A nanobody against a ComFB family protein from Tepidibacter

Our target is a late competence development protein of the ComFB family, from Tepidibacter, or possibly one domain of it. The site is mostly helical surface, bordered by loops.

Target sequence: MNELKNYMEDLVDIHLNKLLEEYKDVCKCNRCILDIKAMALNNLKPRYGVTQRGNLFIRIDESTNESNVKIISEIIKAIEKVSKNPHGGDE

The starting nanobody, 115 residues long: EVQLVESGGGLVQAGESLRLSCAASGSISSELLMGWYRQPPGKQREGVAAIDSRGFGVYAESVKGRFAISKANAKNTVYLQMNSLRPEDTAVYYCKVYGADGDYWGQGTQVTVSS

A model of the two together, with the target as the first chain:
Amino acid sequence: MNELKNYMEDLVDIHLNKLLEEYKDVCKCNRCILDIKAMALNNLKPRYGVTQRGNLFIRIDESTNESNVKIISEIIKAIEKVSKNPHGGDE
Amino acid sequence: EVQLVESGGGLVQAGESLRLSCAASGSISSELLMGWYRQPPGKQREGVAAIDSRGFGVYAESVKGRFAISKANAKNTVYLQMNSLRPEDTAVYYCKVYGADGDYWGQGTQVTVSS
Repeated sequence: MNELKNYMEDLVDIHLNKLLEEYKDVCKCNRCILDIKAMALNNLKPRYGVTQRGNLFIRIDESTNESNVKIISEIIKAIEKVSKNPHGGDE
Repeated sequence: EVQLVESGGGLVQAGESLRLSCAASGSISSELLMGWYRQPPGKQREGVAAIDSRGFGVYAESVKGRFAISKANAKNTVYLQMNSLRPEDTAVYYCKVYGADGDYWGQGTQVTVSS
């Protein structure tokens, strides 16, 4: 089965997990993590590729991909914003 | 509004060092994320380094170990120490600030590294 996948989601996951080691006061509940990911992804260029049962076929021009500095910067911005109103405001 | 003043660019020989600075003023948040981007001749602009309000720095792989980003919080000023410069580092260097209402960019400062 072929699946469409946005590889930027994987990149955000990798970098967010590393950043959470540095940002120890950040809420790690499911809602906050998803809010952070969504906010960061909405400010990054998507990187779609096609997968086939664990074999990844990527049609990505990596020479023009956004740098890790941009990706990590958007995640940091998202962490700071979500941390001001965590859990979507629910307690 | 945020205003950015960049300085420190110039012409140097390979292996030498330069220090760029960028002072931010205006409506500044204490949570300001600041950084440096560069645009090499004929190429797209790329991220070089960024530093958050806590002093946590992030670097492009091509500059790790050679460049160091730092911040003087009292002055809202970010610095980029560029050591062991190579001709490939030749670019217009732009300061960037992530503001609450959007991103702010400096005018750019030329760095030219001759062999």

Residues are numbered sequentially along each chain, not by an antibody scheme. All structures and binding effects here are predicted, and none has been measured.

On the target, one helical stretch carries I72, S73 and I76 alongside charged residues such as E74, K77, E80 and K81. Nearby lie L19, E22 and Y23. The nanobody brings all three CDR loops to this surface.

Trial 1 makes two mutations in CDR1, E31→N/L33→H. The modelled interaction gets weaker. The binder's E31 had a salt bridge to target K84, despite lying near E80, and its L33 rested on target S73 and I76. The variant has no reliable pose, so we cannot tell which change matters.

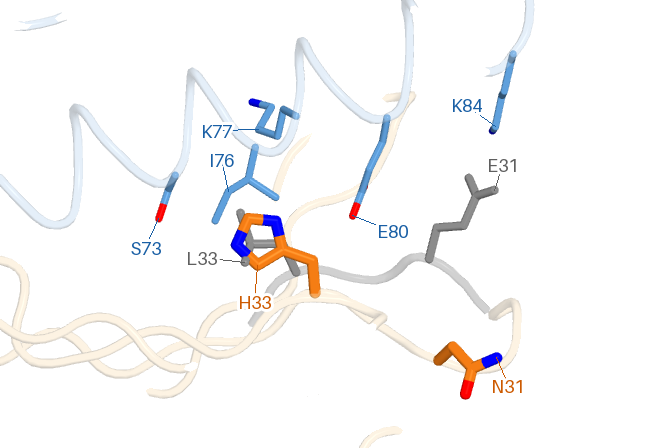
E31→N/L33→H near target S73, I76, E80 and K84, with old side chains gray, new ones orange and target residues blue. Throughout, dashed lines are the polar contacts of just the one model drawn; the text follows the consensus of the predictions, so the two can differ.

Trial 2 puts Y98→E into CDR3, and this is predicted to strengthen binding. The tyrosine lay against target S73, whereas the glutamate lies along target K77 and forms a salt bridge with it. That pairing plausibly outweighs the repulsion from target E74. The binder's L32 also gains contact with target K77 and E80. We carry E98 forward.

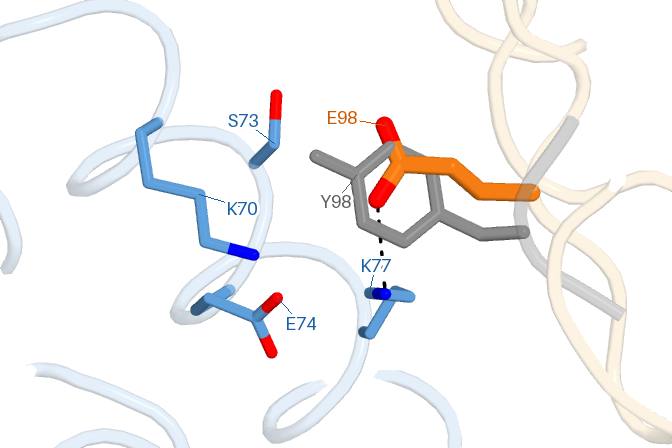
Y98→E with target K70, S73, E74 and K77.

Trial 3, L32→T/L33→I, is expected to reduce affinity. Isoleucine at 33 keeps the contacts with target S73 and I76 and adds K77, but threonine at 32 lets go of K77 and E80. That loss is the likelier cause, so we keep both leucines.

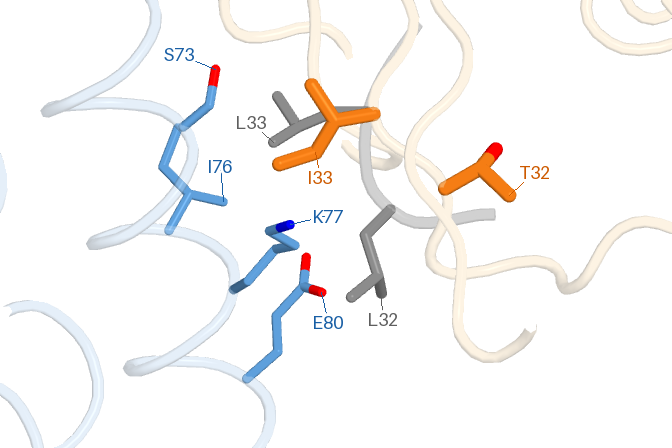
L32→T/L33→I with target S73, I76, K77 and E80.

Trial 4 turns to CDR2 with F56→P/Y59→W, and the modelled interaction gets much weaker. The binder's F56 had covered target L19 and E22, while Y59 made a backbone hydrogen bond to target N68. No dependable pose remains. Proline removes an aromatic ring and constrains the backbone, either of which could be costly.

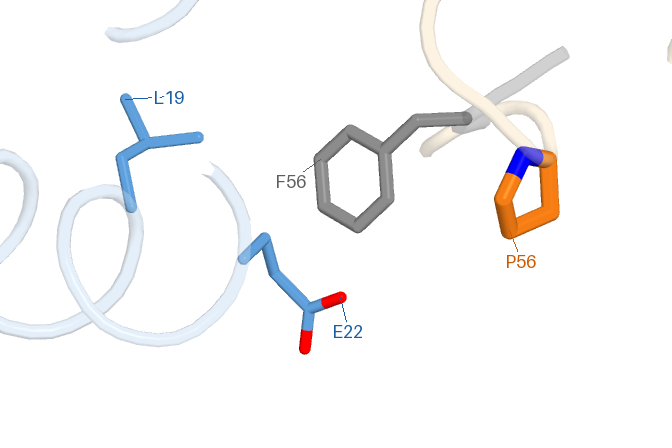
F56→P, laid onto the earlier design's pose, with target L19 and E22.

In trial 5, L32→I/A100→L is predicted to boost binding. Isoleucine keeps the CDR1 contacts with target K77 and E80. In CDR3, alanine had no lasting contact, and leucine now reaches target K81; lysine's long hydrocarbon stem can offer a surface for nonpolar packing. The binder's F56 also picks up target I76. We cannot divide the credit, and both mutations join the best design so far.

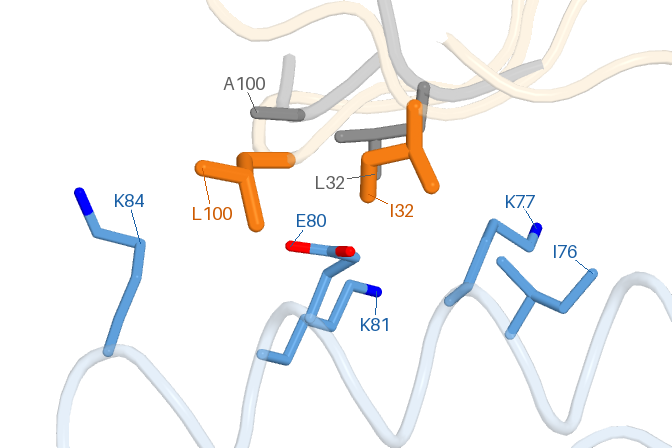
L32→I/A100→L with target I76, K77, E80, K81 and K84.

Trial 6 is I32→F/F56→L, which is expected to reduce affinity sharply. Phenylalanine at 32 still meets target K77 and E80. Leucine at 56, however, only grazes L19 and E22, where the ring had rested on both and on I76. The contacts point toward position 56, though the bulkier residue at 32 may contribute.

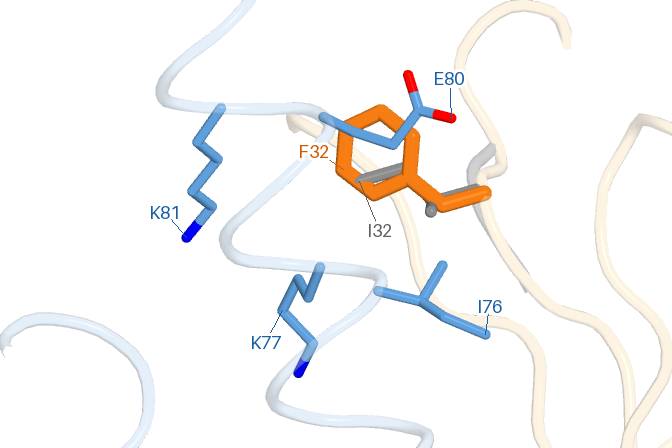
I32→F with target I76, K77, E80 and K81.

With L33→H/F56→M in trial 7, the modelled interaction gets far weaker. Both original binder residues touched target I76, and the variant cannot be placed with confidence. Changing two supports of one hydrophobic patch may be too much.

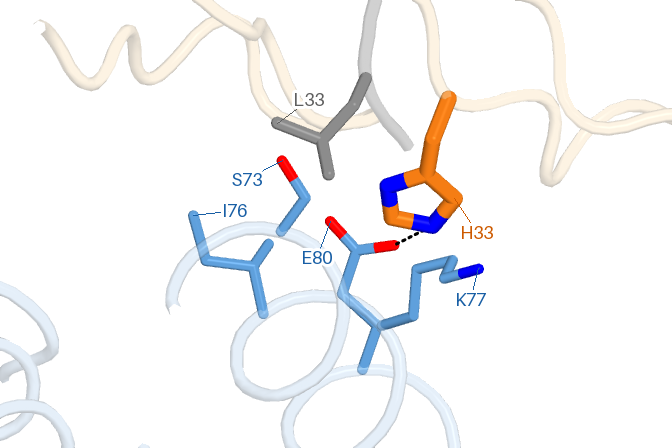
L33→H with target S73, I76, K77 and E80.

Trial 8, L33→R/V58→S, is predicted to weaken binding greatly. The binder's L33 had rested on target S73 and I76, and its V58 on V69 and I72. No trustworthy pose emerges, but a charge and a small hydroxyl seem poor partners for this largely nonpolar surface.

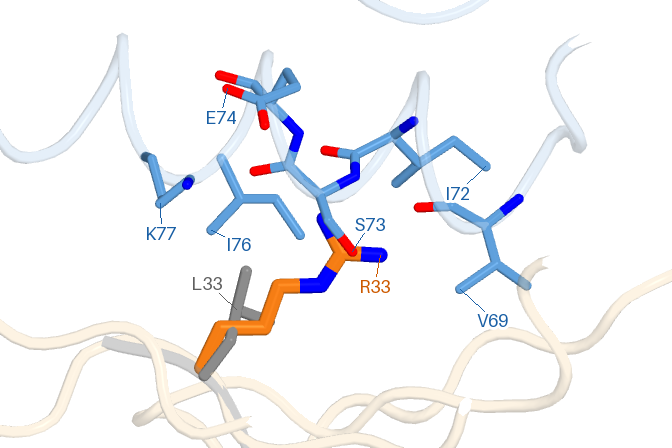
L33→R, laid onto the earlier design's pose, with target V69, I72, S73, I76 and K77.

Trial 9 brings I32→K/R54→Y, and the pair is predicted to diminish binding severely. Before, the binder's R54 donated a hydrogen bond to the backbone of target E22, and its I32 lay on K77 and E80. Lysine might be repelled by target K77, but with the pose uncertain, that is a guess.

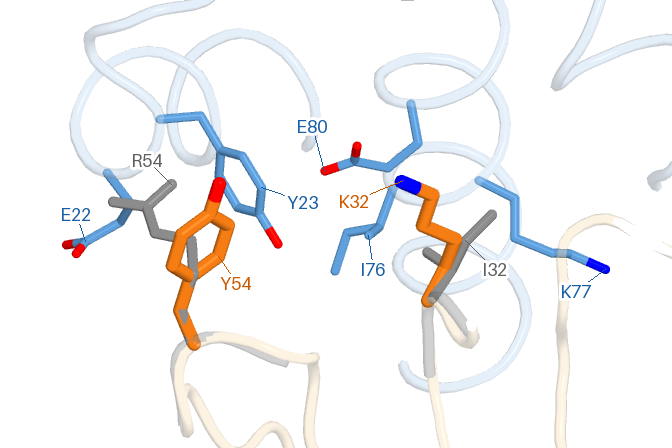
I32→K/R54→Y, laid onto the earlier design's pose, with target E22, Y23, K77 and E80.

For trial 10 we have V58→W/E98→F, and the modelled interaction gets much weaker. Phenylalanine cannot keep the salt bridge to target K77, and tryptophan may be too large where valine met target V69 and I72. Without a credible pose, the two effects stay entangled.

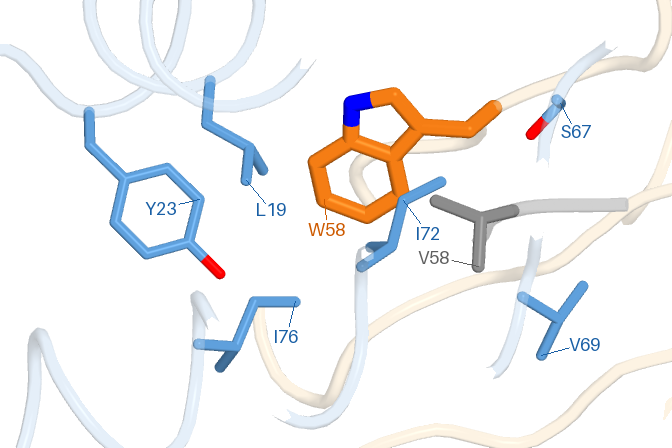
V58→W with target L19, V69, I72 and I76.

Trial 11, F56→W/D103→N, is expected to reduce affinity. Tryptophan touches target L19 but gives up E22 and I76. In CDR3, asparagine avoids the repulsion from target E74, yet turns a salt bridge with K77 into a neutral hydrogen bond. Either loss could explain the result.

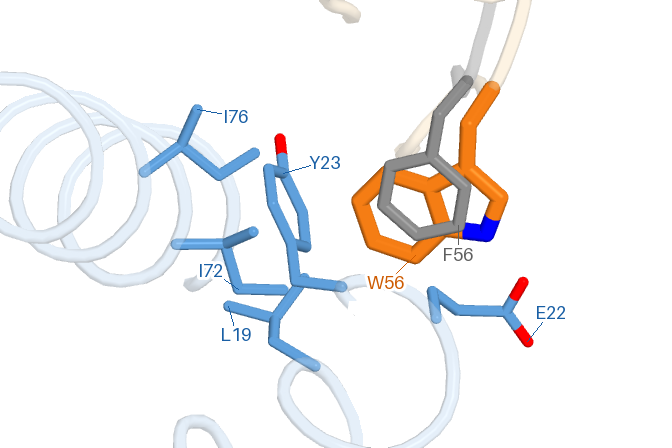
F56→W with target L19, E22, Y23 and I76.

In trial 12, Y59→N/E98→Y is predicted to weaken binding. Asparagine preserves the backbone hydrogen bond to target N68. The restored tyrosine lies against target S73 and K77 but cannot make the salt bridge. Read with trial 2, this suggests that the charge at 98 matters.

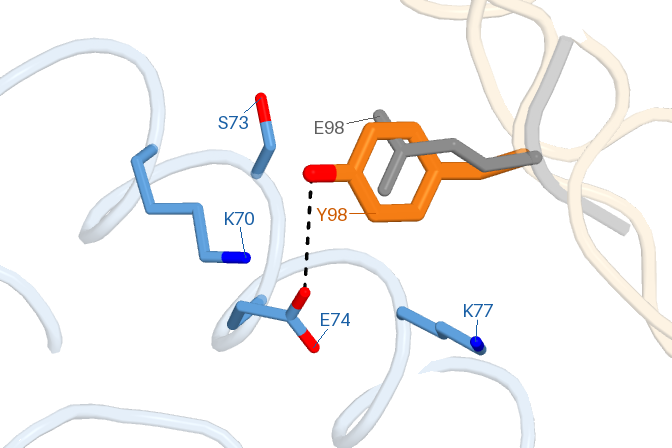
E98→Y with target K70, S73, E74 and K77.

Trial 13 tests I32→T alone, and the modelled interaction gets weaker. Threonine fails to hold target K77 and E80, and the binder's F56 slips off target I76. This isolates what we suspected in trial 3: a small polar side chain at 32 seems unable to replace a longer aliphatic one.

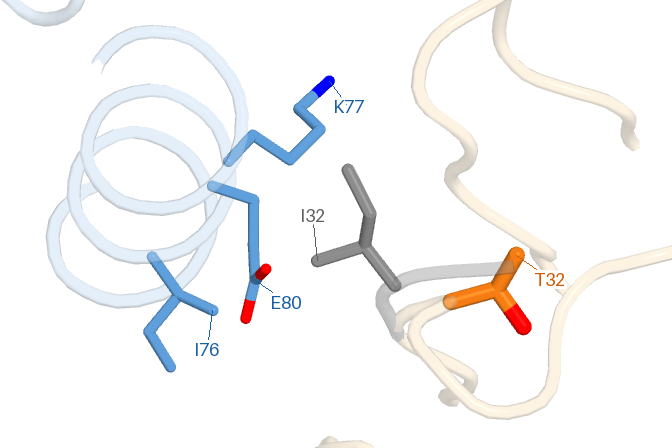
I32→T with target I76, K77 and E80.

Trial 14 combines L33→P/Y59→F, which is expected to reduce affinity a great deal. The earlier contacts, with target S73 and I76 from position 33 and N68 from 59, give way to an unreliable pose. Since phenylalanine removes only a hydroxyl, proline in CDR1 is the stronger suspect.

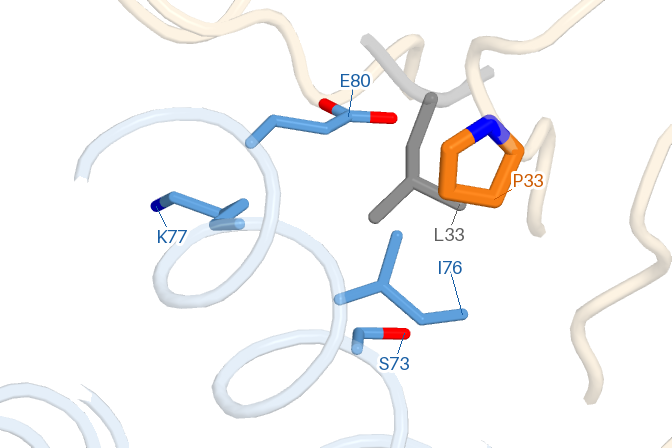
L33→P with target S73, I76, K77 and E80.

Trial 15, D52→Y/F56→Y, leaves predicted binding about the same. Position 52 exchanges its hydrogen bond to target Y23 for one to E22, and leans on Y23 and I76. Tyrosine at 56 also bonds to E22 but loses L19 and I76, while the binder's R54 gains a salt bridge to target D25. Gains and losses apparently balance, and neither mutation is kept.

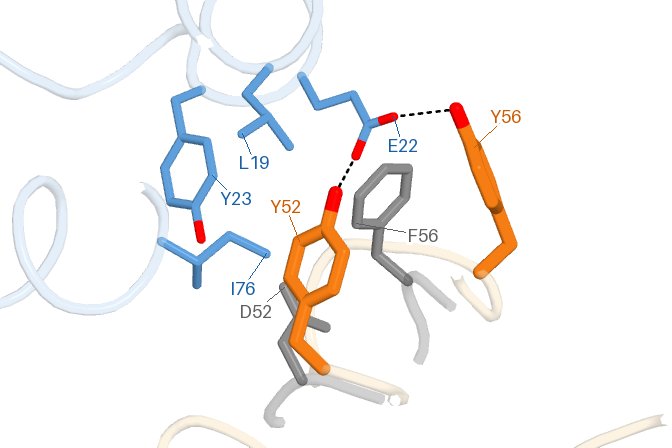
D52→Y/F56→Y with target L19, E22, Y23 and I76.

With Y59→W/L100→M in trial 16, expected affinity is essentially unchanged. Methionine extends from target K81 to E80 and K84, without evident benefit. Tryptophan keeps the backbone bond to target N68, which makes proline the likelier culprit in trial 4. The best design so far stays as it is.

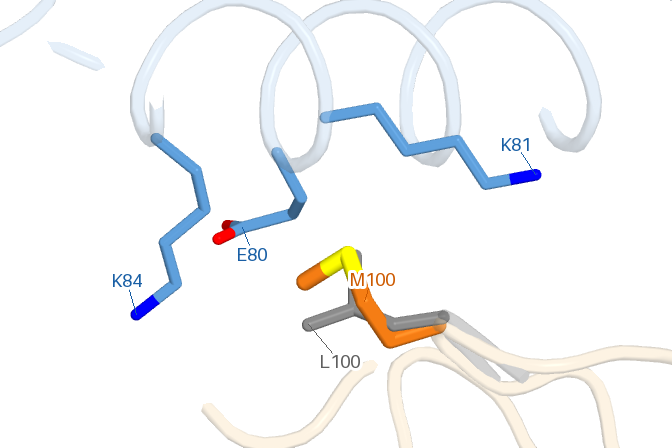
L100→M with target E80, K81 and K84.

Trial 17 changes two CDR2 neighbours, G57→I/V58→Y, and is predicted to strengthen binding. Valine touched target V69 and I72; tyrosine spans L19, I72 and I76. The binder's F56 shifts from L19 and I76 toward Y23, and its R54 trades the backbone bond to target E22 for salt bridges with D25 and E80. Position 57 makes no lasting contact before or after, but replacing glycine could reshape the loop, so tyrosine cannot take sole credit. We carry both forward.

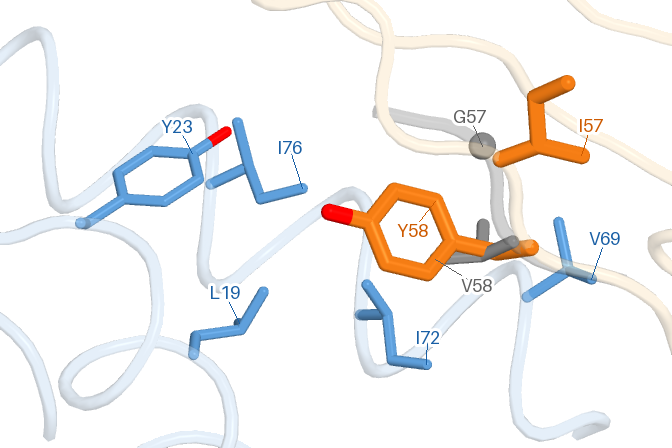
G57→I/V58→Y with target L19, Y23, I72 and I76.

Trial 18 shortens an acid, E98→D, and the modelled interaction holds about steady. Aspartate keeps the salt bridge to target K77 and no longer sits close to E74. Charge seems to matter more than length here, and we retain glutamate.

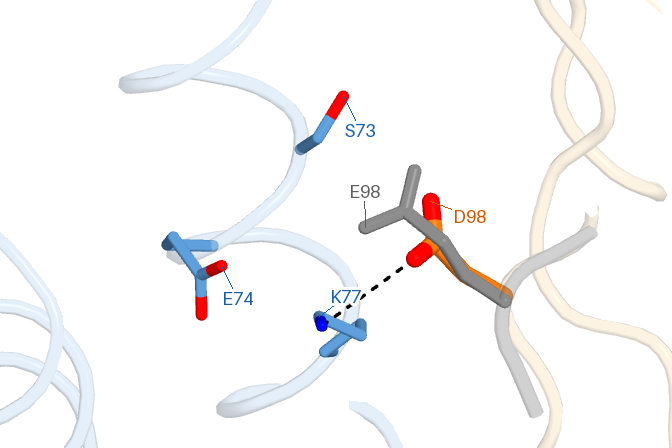
E98→D with target S73, E74 and K77.

The best design overall comes from trial 17 and carries L32→I/G57→I/V58→Y/Y98→E/A100→L. Its modelled interaction is much stronger than the starting nanobody's, and its interface is predicted with confidence.

Final sequence: EVQLVESGGGLVQAGESLRLSCAASGSISSEILMGWYRQPPGKQREGVAAIDSRGFIYYAESVKGRFAISKANAKNTVYLQMNSLRPEDTAVYYCKVEGLDGDYWGQGTQVTVSS

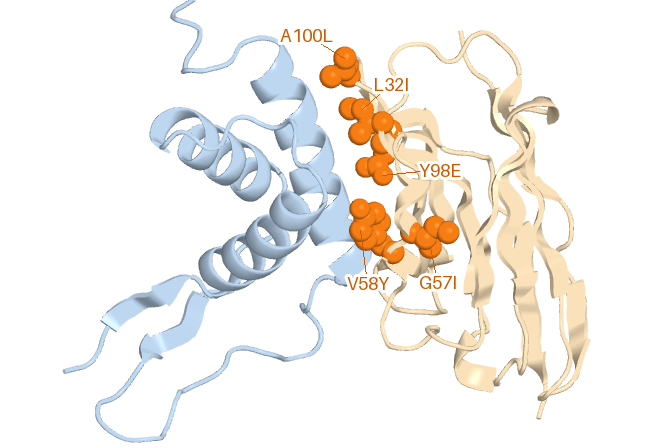
The whole final complex, with the target pale blue, the binder pale orange and side chains that differ from the start as orange spheres.

So what does this target want? The predictions favor covering its L19, I72 and I76 patch, with leucine at binder position 33 and tyrosine at 58, the latter tested only together with isoleucine at 57. Beside them, they favor phenylalanine or tyrosine at 56 against target E22, and the final design uses R54 to reach target D25 and E80.

Around target K77, they favor an acid of either length at binder position 98, along with the existing D103. Aliphatic side chains suit the neighbouring stems: isoleucine or leucine at 32 on target K77 and E80, and leucine or methionine at 100 on K81. Position 59 binds through its backbone and appears more forgiving.

The predictions disfavor threonine at 32 and tyrosine in place of the acid at 98. Histidine, arginine or proline at 33, tryptophan or a nonaromatic residue at 56, and serine or tryptophan at 58 also look best avoided, though each was seen only alongside another mutation.